Nanobody design against a PfkB carbohydrate kinase domain

The binder covers a stretch of helices and neighboring loops, where alanine, proline and larger hydrophobic side chains lie among polar ones. This surface belongs to a carbohydrate kinase PfkB domain-containing protein from an Alphaproteobacteria bacterium. All structures and binding effects described here are computed, not measured.

Target sequence: MTAMDPNVRPVLIPERDPYVARLKRMMQQVDIFKLSDEDLLWLYPDRSLEQALADCRADCGAALFVLTMGPDGAHGFAGAVEMRVPSAPVAQMVDTVGAGDTFMASILAWVIETGRTGRAALEDISSDDLRTVLQRAALAAAINCGRQGCNPPTRAELGLQD

Starting nanobody: QVQLVESGGGLVQPGGSLRLSCAASGFTSSILLMAWFRQAPGKEREGVSWLVNGVGPSTYVDSVKDRFTISRHNANNTVYLQMNMLKPEDTAIYYCAALVNYTEEETRLEFDYWGQGTQVTVSS

Here is the predicted structure of the unmutated complex.
């Protein structure tokens, strides 16, 4: 099982074209691929996010493909299912270093805990399971950004009647 | 059927320790997040600590930071709250809560399931 996040650092890339060519070859060989919208648009410039996503997916051989979009949430693809989840409703504040790494780590932890360590198992992820892993990863990333105290709504605030 | 069952409450002297447990059963959907809340007499219920399942960063309200630790045991789907250096102000009913989903319309976490609570009393 192999996983990849490009995490593009343009200032460290002296020649774009050879770097992108190498990256695209690696994208064909991984089981899990995750990238940010910023990285996507750097890799596929001069087009809309929607077109860049389509082009990237056409170039990618991964069984599980995830696009993160910061405050716009995340978009995942596994086999024949796709799922878009909103950003976590914890706080709308500063994105910090490591949010993307935390997101990916949450995906990998879910894959391991559910025993989906083979390509066929990844392609067989249900819509409900895809929503779960994306929402968990989004929550984990939001919490690690340090943008909240522990302040979930009370039963009174929700009007709950247990 | 879905259940959250708290245990481990009791009477303890100031400076003492207690360990609360929350056993989750009957869930057909994966739990995203587990949390502990408390409600002191005459006060509104407040969040204490919460843990994202999986890789799971943990968060604490400032008043319990460095004294309370939330943890999880994967094998038995149980979340714990270790409470050290207890103070009279920690006296409350402690509730376990679970989140299984959130929507775009929510501006804060809205927990779907709640336990019945366990009493913690810190008194000399």
């Amino acid at each position: 099982m192999t996983a990849m996040d490009p995490n593009v650092r343009p200032v460290l890339i002296p020649e774009r074209d050879p770097y992108v060519a190498r990256l695209k070859r690696m994208m064909q060989q991984v089981d899990i691929f995750k990238l940010s919208d910023e990285d996507l648009l750097w890799l596929y410039p001069d087009r809309s996010l929607e077109q860049a996503l389509a082009d990237c997916r056409a170039d990618c051989g991964a069984a599980l493909f995830v696009l993160t979009m910061g405050p716009d949430g995340a978009h995942g693809f596994a086999g024949a299912v796709e799922m878009r989840v909103p950003s976590a409703p914890v706080a709308q504040m500063v994105d910090t270093v490591g949010a993307g790494d935390t997101f990916m780590a949450s995906i990998l932890a879910w894959v391991i805990e559910t025993g989906r360590t083979g390509r066929a198992a990844l392609e067989d992820i249900s819509s409900d399971d895809l929503r779960t892993v994306l929402q968990r990863a989004a929550l984990a990333a939001a919490i690690n950004c340090g943008r909240q105290g522990c302040n979930p709504p009370t039963r009174a605030e929700l009007g709950l009647q247990d | 059927q879905v259940q959250l069952v708290e245990s481990g409450g009791g009477l303890v002297q100031p400076g003492g320790s207690l360990r609360l447990s929350c056993a989750a059963s009957g869930f057909t959907s994966s739990i995203l997040l587990m949390a502990w809340f408390r409600q002191a007499p005459g006060k509104e219920r407040e969040g204490v600590s919460w843990l994202v399942n999986g890789v799971g960063p943990s968060t604490y309200v400032d008043s319990v930071k460095d004294r309370f630790t939330i943890s999880r045991h994967n094998a038995n789907n149980t979340v714990y709250l270790q409470m050290n250096m207890l103070k009279p102000e920690d006296t409350a009913i402690y509730y376990c809560a679970a989140l299984v989903n959130y929507t775009e319309e929510e501006t804060r976490l809205e927990f779907d399931y709640w336990g019945q609570g366990t009493q913690v009393t810190v008194s000399s």

Residues are numbered sequentially along each chain, without an antibody numbering scheme. Mutations are always in the binder, and each round is compared with the working design, the best so far.

1. What happens with T103N and T107W in CDR3? The threonines only graze target P86 and P89, respectively. The pair is predicted to be strongly deleterious, and no reliable binding pose emerges. Such light contacts do not explain the loss, though tryptophan may be too bulky for the loop.

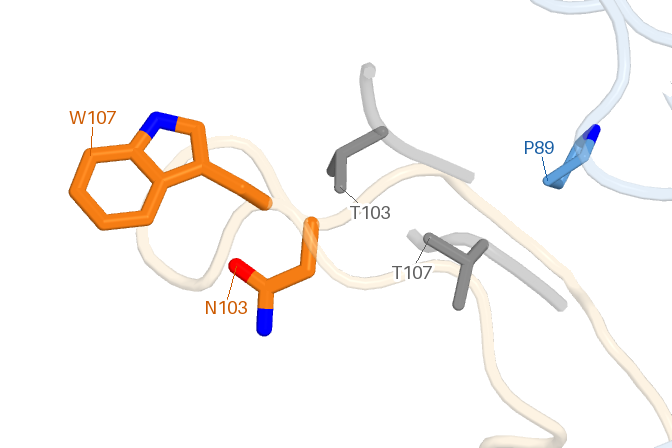
T107W and T103N overlaid on the earlier pose near target P89, with old side chains gray, new ones orange and target residues blue. These views use one predicted model apiece and draw its polar contacts as dashes; the text goes by what most predictions agree on, which may be fewer bonds.

2. How does W50L fare alongside R108T? W50 in CDR2 rests against target I143, while R108 in CDR3 brushes target P89 and E157. The predicted effect is sharply negative, leaving the placement uncertain. Leucine may cover I143 less well than a broad ring, but either mutation could be responsible.

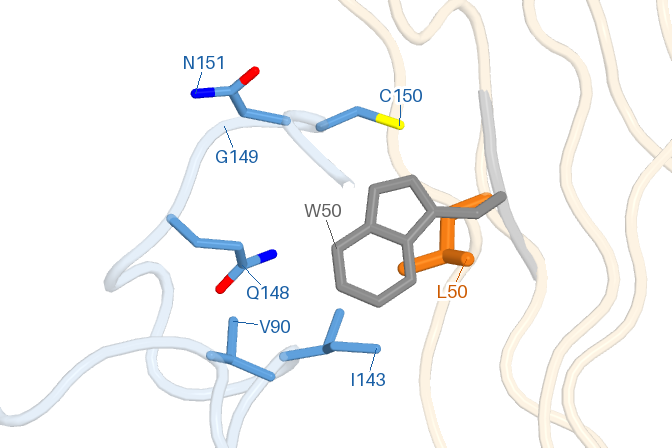
W50L overlaid on the earlier pose, with target V90, I143 and C150.

3. What does V55I do alone? This CDR2 valine sits against target A105 and S106. The mutation is predicted to be neutral, so the working design stays. The pose shifts, with I55 meeting target A109 and making a backbone hydrogen bond to S106. The extra carbon seems to trade one set of contacts for another.

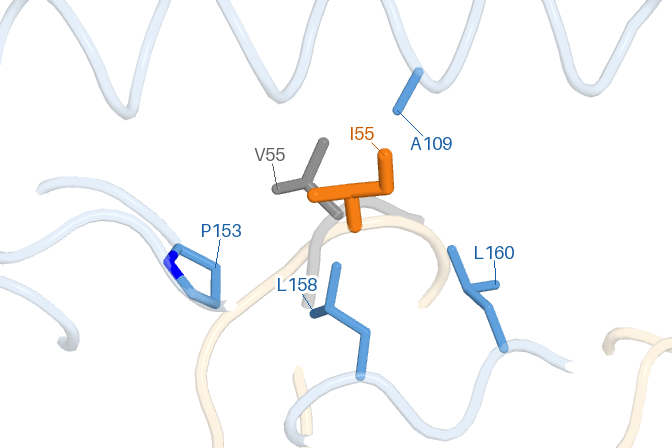
V55I near target A109 and P153, with the old binder overlaid on the new pose.

4. What comes of T103M with R108W? In CDR3, T103 skims target P86, and R108 skims target P89 and E157. The combination is computed to be highly unfavorable and yields no dependable pose. Both replacements are large and hydrophobic, which may suit these peripheral positions poorly.

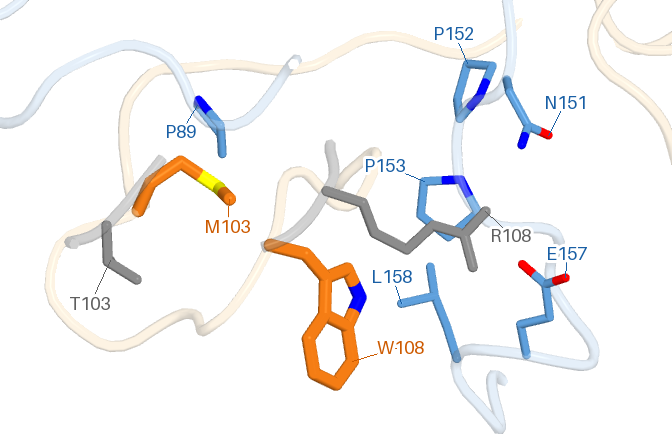
R108W and T103M overlaid on the earlier pose, with target P89, P152 and E157.

5. How do S30R and L109Q affect the design? S30 in CDR1 lies just within reach of target T132, and L109 in CDR3 nestles against target P89 and V90. The variant is far inferior by the score, with no convincing pose. A polar amide plausibly matches that nonpolar patch badly, although the new arginine may contribute.

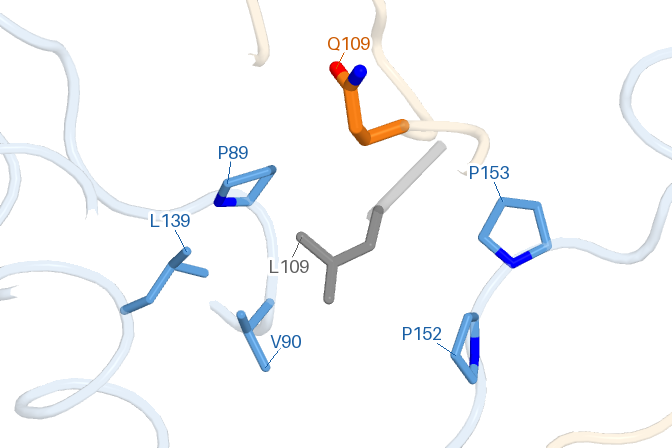
L109Q overlaid on the earlier pose, with target P89, V90 and L139.

6. What about R108K with F111I, both in CDR3? R108 has glancing contact with target P89 and E157, and F111 with target L158. The pair is predicted to be severely damaging, and the binder finds no clear placement. Keeping the positive charge is not enough in this combination, and the sparse contacts do not say why.

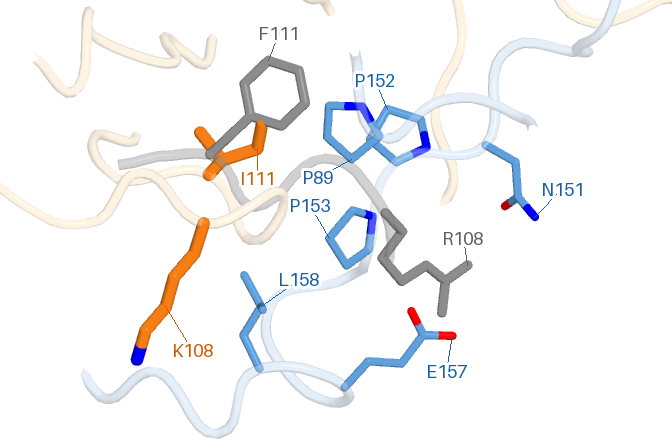
R108K and F111I overlaid on the earlier pose, with target P89, E157 and L158.

7. What follows when V55I is joined by R108L? V55 contacts target A105 and S106, while R108 borders target P89 and E157. The predicted effect is strongly negative, with no trustworthy pose. Since V55I alone is tolerated, suspicion falls on R108L or on the combination.

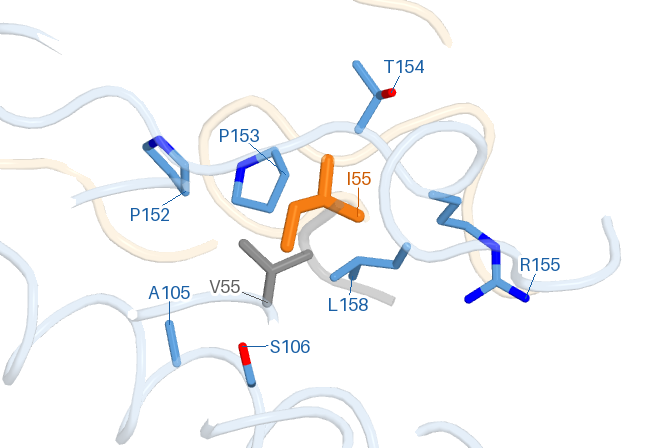
V55I with target A105, S106 and P153.

8. How does V52G combine with L109F? V52 in CDR2 presses against target L139 and A140, and L109 against target P89 and V90. Together the mutations are computed to be very unfavorable, leaving the pose unresolved. Glycine removes a hydrophobic side chain and phenylalanine may crowd its site, so either could disturb the fit.

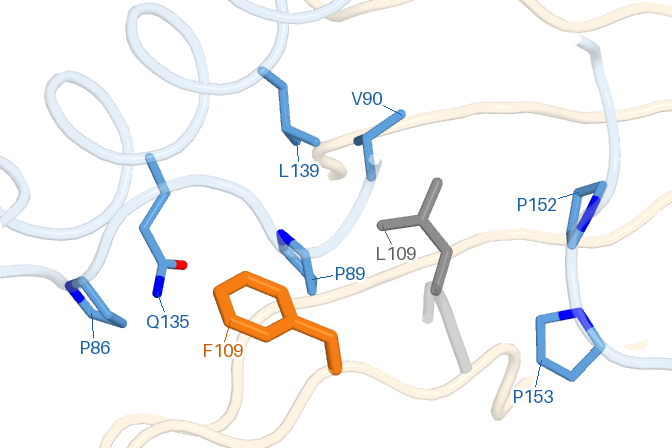
L109F overlaid on the earlier pose, with target P89, V90 and L139.

9. What do two prolines, V55P and T107P, bring? V55 leans on target A105 and S106, whereas T107 hardly reaches target P89. The result is far inferior by the score and lacks a credible pose. Proline restricts the backbone and removes its amide hydrogen, which could distort either loop.

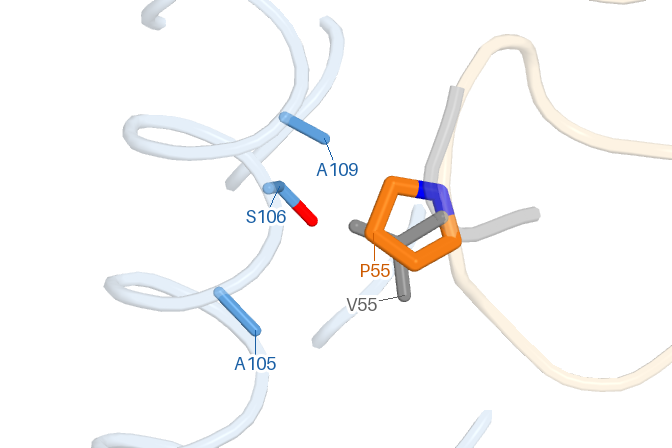
V55P overlaid on the earlier pose, with target A105, S106 and A109.

10. Where do L33K and V55L lead? L33 in CDR1 lightly touches target L139 and I143, and V55 lies against target A105 and S106. They are predicted to be heavily damaging, with no reliable placement. A charge beside two hydrophobic residues is a plausible cause, but leucine at 55 is not cleared.

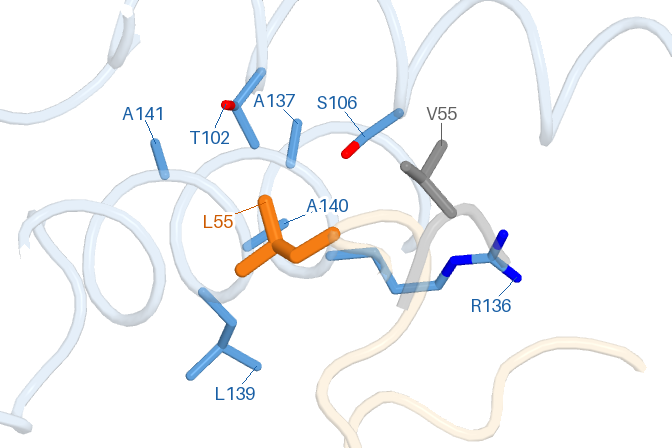
V55L overlaid on the earlier pose, with target T102, S106 and A140.

11. What is the effect of P57A with N101V? P57 in CDR2 covers target A140, I143 and N144, and N101 in CDR3 hydrogen-bonds to target Q135. The pair is predicted to be strongly deleterious, and no firm pose results. Alanine offers less surface and valine has no side-chain hydrogen-bonding group, so both may cost something.

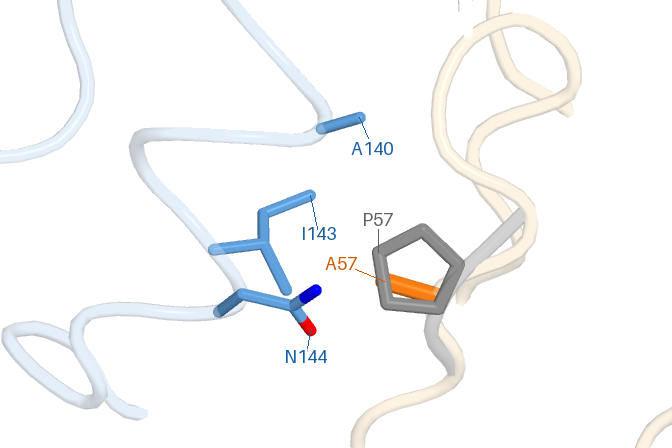
P57A overlaid on the earlier pose, with target A140, I143 and N144.

12. How does P57V fare with E104D? P57 meets target A140, I143 and N144, and E104 in CDR3 rests on target P86. The pair is predicted to be beneficial and enters the working design. V57 holds A140 and N144, and D104 keeps P86. Binder I31 gains a backbone hydrogen bond to target R136, binder V52 also reaches R136, and binder T59 meets target I143. Valine may let CDR2 settle while preserving nonpolar contact, though neither mutation can be credited alone.

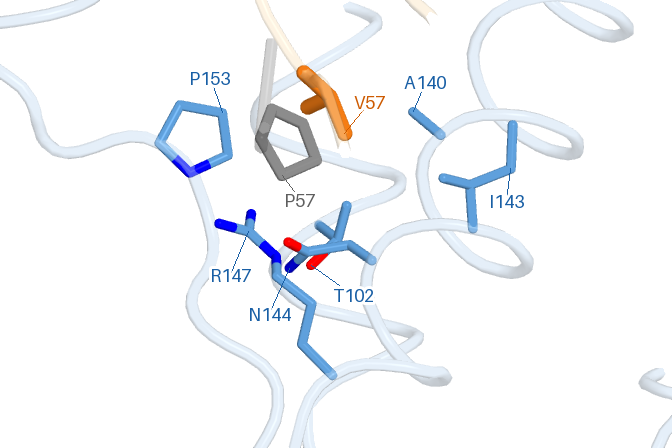
P57V with target A140, I143 and N144.

13. What does Y102L change? This CDR3 tyrosine spans target P86, S87, A88, P89, Q135 and L139. It hydrogen-bonds to the backbone of P86 and, through its own backbone, to Q135. The mutation is computed to be highly unfavorable, with no dependable pose. Leucine lacks both ring and hydroxyl, so it probably cannot bridge the target's loop and helix.

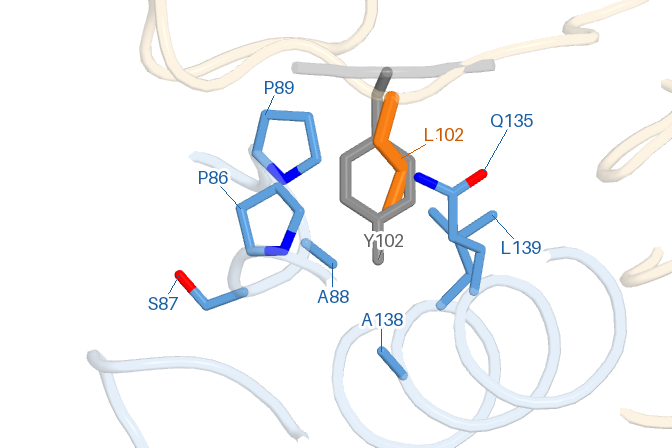
Y102L overlaid on the earlier pose, with target P86, P89, Q135 and L139.

14. What does R108L do by itself? In the working design, R108 only brushes target P89. The predicted effect is sharply negative, and the placement becomes uncertain. That faint contact cannot account for it; arginine may instead support the shape of CDR3.

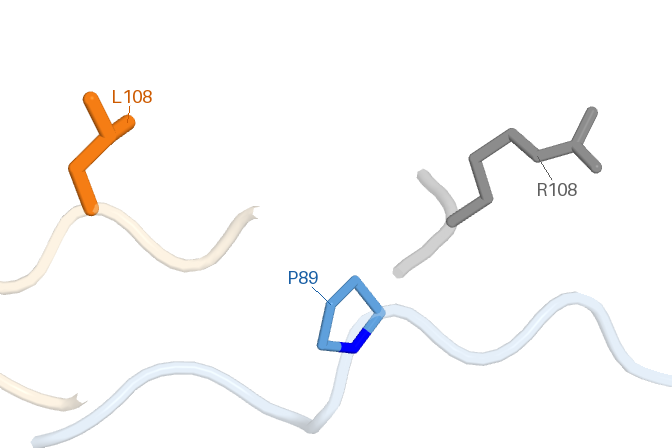
R108L overlaid on the earlier pose, with target P89.

15. What comes of S58T? This CDR2 serine makes marginal contact with target R147. The mutation is predicted to be advantageous and is carried forward. T58 has no persistent target contact, so the interface offers no direct explanation. Its branched side chain might steady the neighboring V57 and T59.

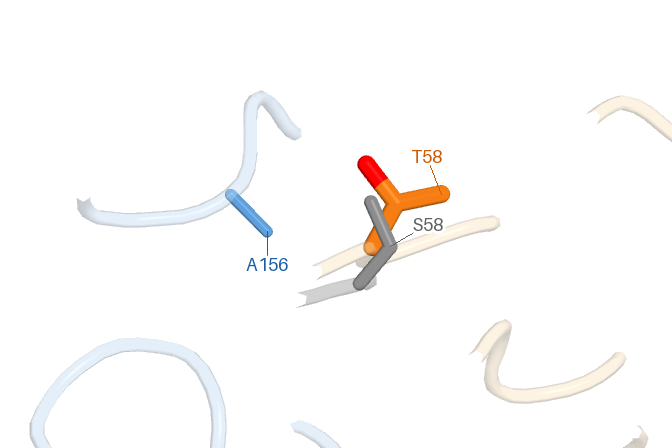
S58T with target A156.

16. How does Y102W compare? Y102 lies across target P86 to P89, Q135 and L139, with hydrogen bonds to P86 and Q135. The variant is far inferior by the score. W102 keeps most of these contacts and adds target A138, but loses P86 entirely. At target R136, binder N53 gains a backbone hydrogen bond, while binder I31 loses its own and binder V52 loses contact. As with leucine, the missing hydroxyl may matter, and a larger ring does not appear to compensate.

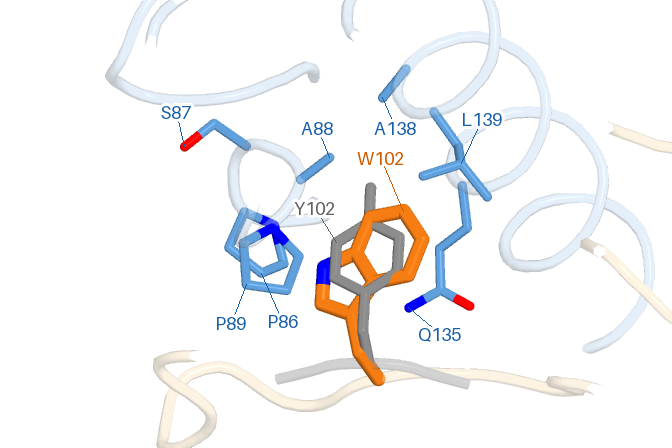
Y102W with target P86, P89, Q135 and A138.

17. What happens with N101I and T107L? N101 now hydrogen-bonds to target R131 and Q135 and lies against R131, while T107 grazes target P89. The pair is predicted to be severely damaging and gives no convincing pose. Like valine, isoleucine cannot make the amide's hydrogen bonds, a likely cost, although neither is tested alone.

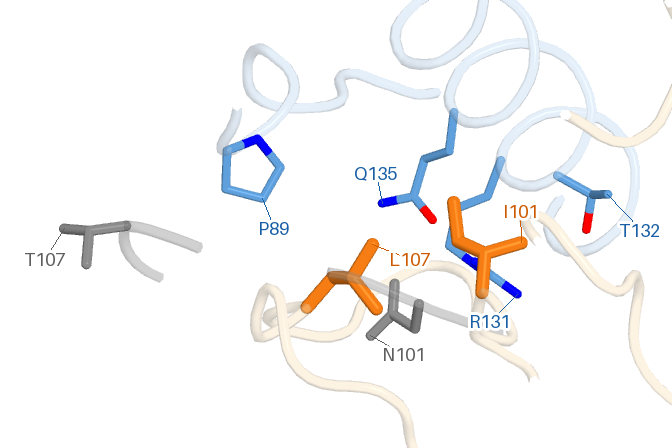
T107L and N101I overlaid on the earlier pose, with target P89, R131 and Q135.

The best design carries P57V, S58T and E104D. It is far superior to the start by the score, and its interface is predicted with confidence.

Final nanobody: QVQLVESGGGLVQPGGSLRLSCAASGFTSSILLMAWFRQAPGKEREGVSWLVNGVGVTTYVDSVKDRFTISRHNANNTVYLQMNMLKPEDTAIYYCAALVNYTDEETRLEFDYWGQGTQVTVSS

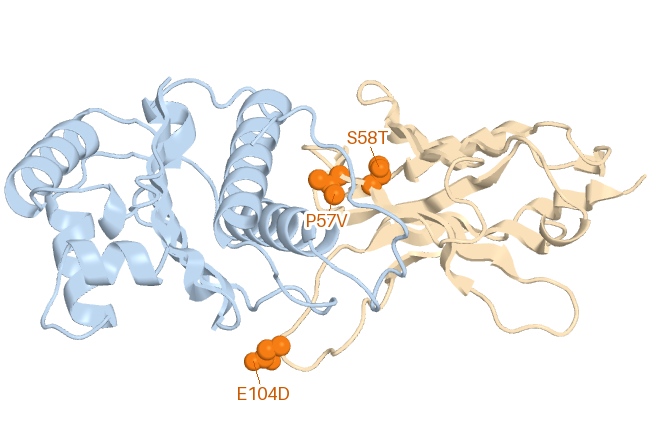
The final complex, with the target pale blue, the binder pale orange and the side chains that differ from the start as orange spheres.

The predictions favor compact hydrophobic side chains along the target's helices. Binder L32, L33, V52 and L99 gather around target L139, binder V57 and T59 meet target I143, and binder V55 covers target A105 and S106, with isoleucine tolerated at 55. Binder L109 supplies similar contact at target P89 and V90.

They also favor specific hydrogen bonds. Tyrosine at binder 102 links target P86 to Q135, asparagine at binder 101 engages target R131 and Q135, and the CDR1 backbone meets target R136. Threonine is preferred to serine at binder 58, and aspartate at binder 104 is supported together with V57.

The clearest things to avoid are leucine or tryptophan at binder 102 and leucine at 108. Paired mutations also argue, less firmly, against nonpolar residues at 101, polar ones at 33 or 109, and new prolines or glycines in the contact loops. Lightly touching positions such as 103, 107 and 108 should not be assumed free to change.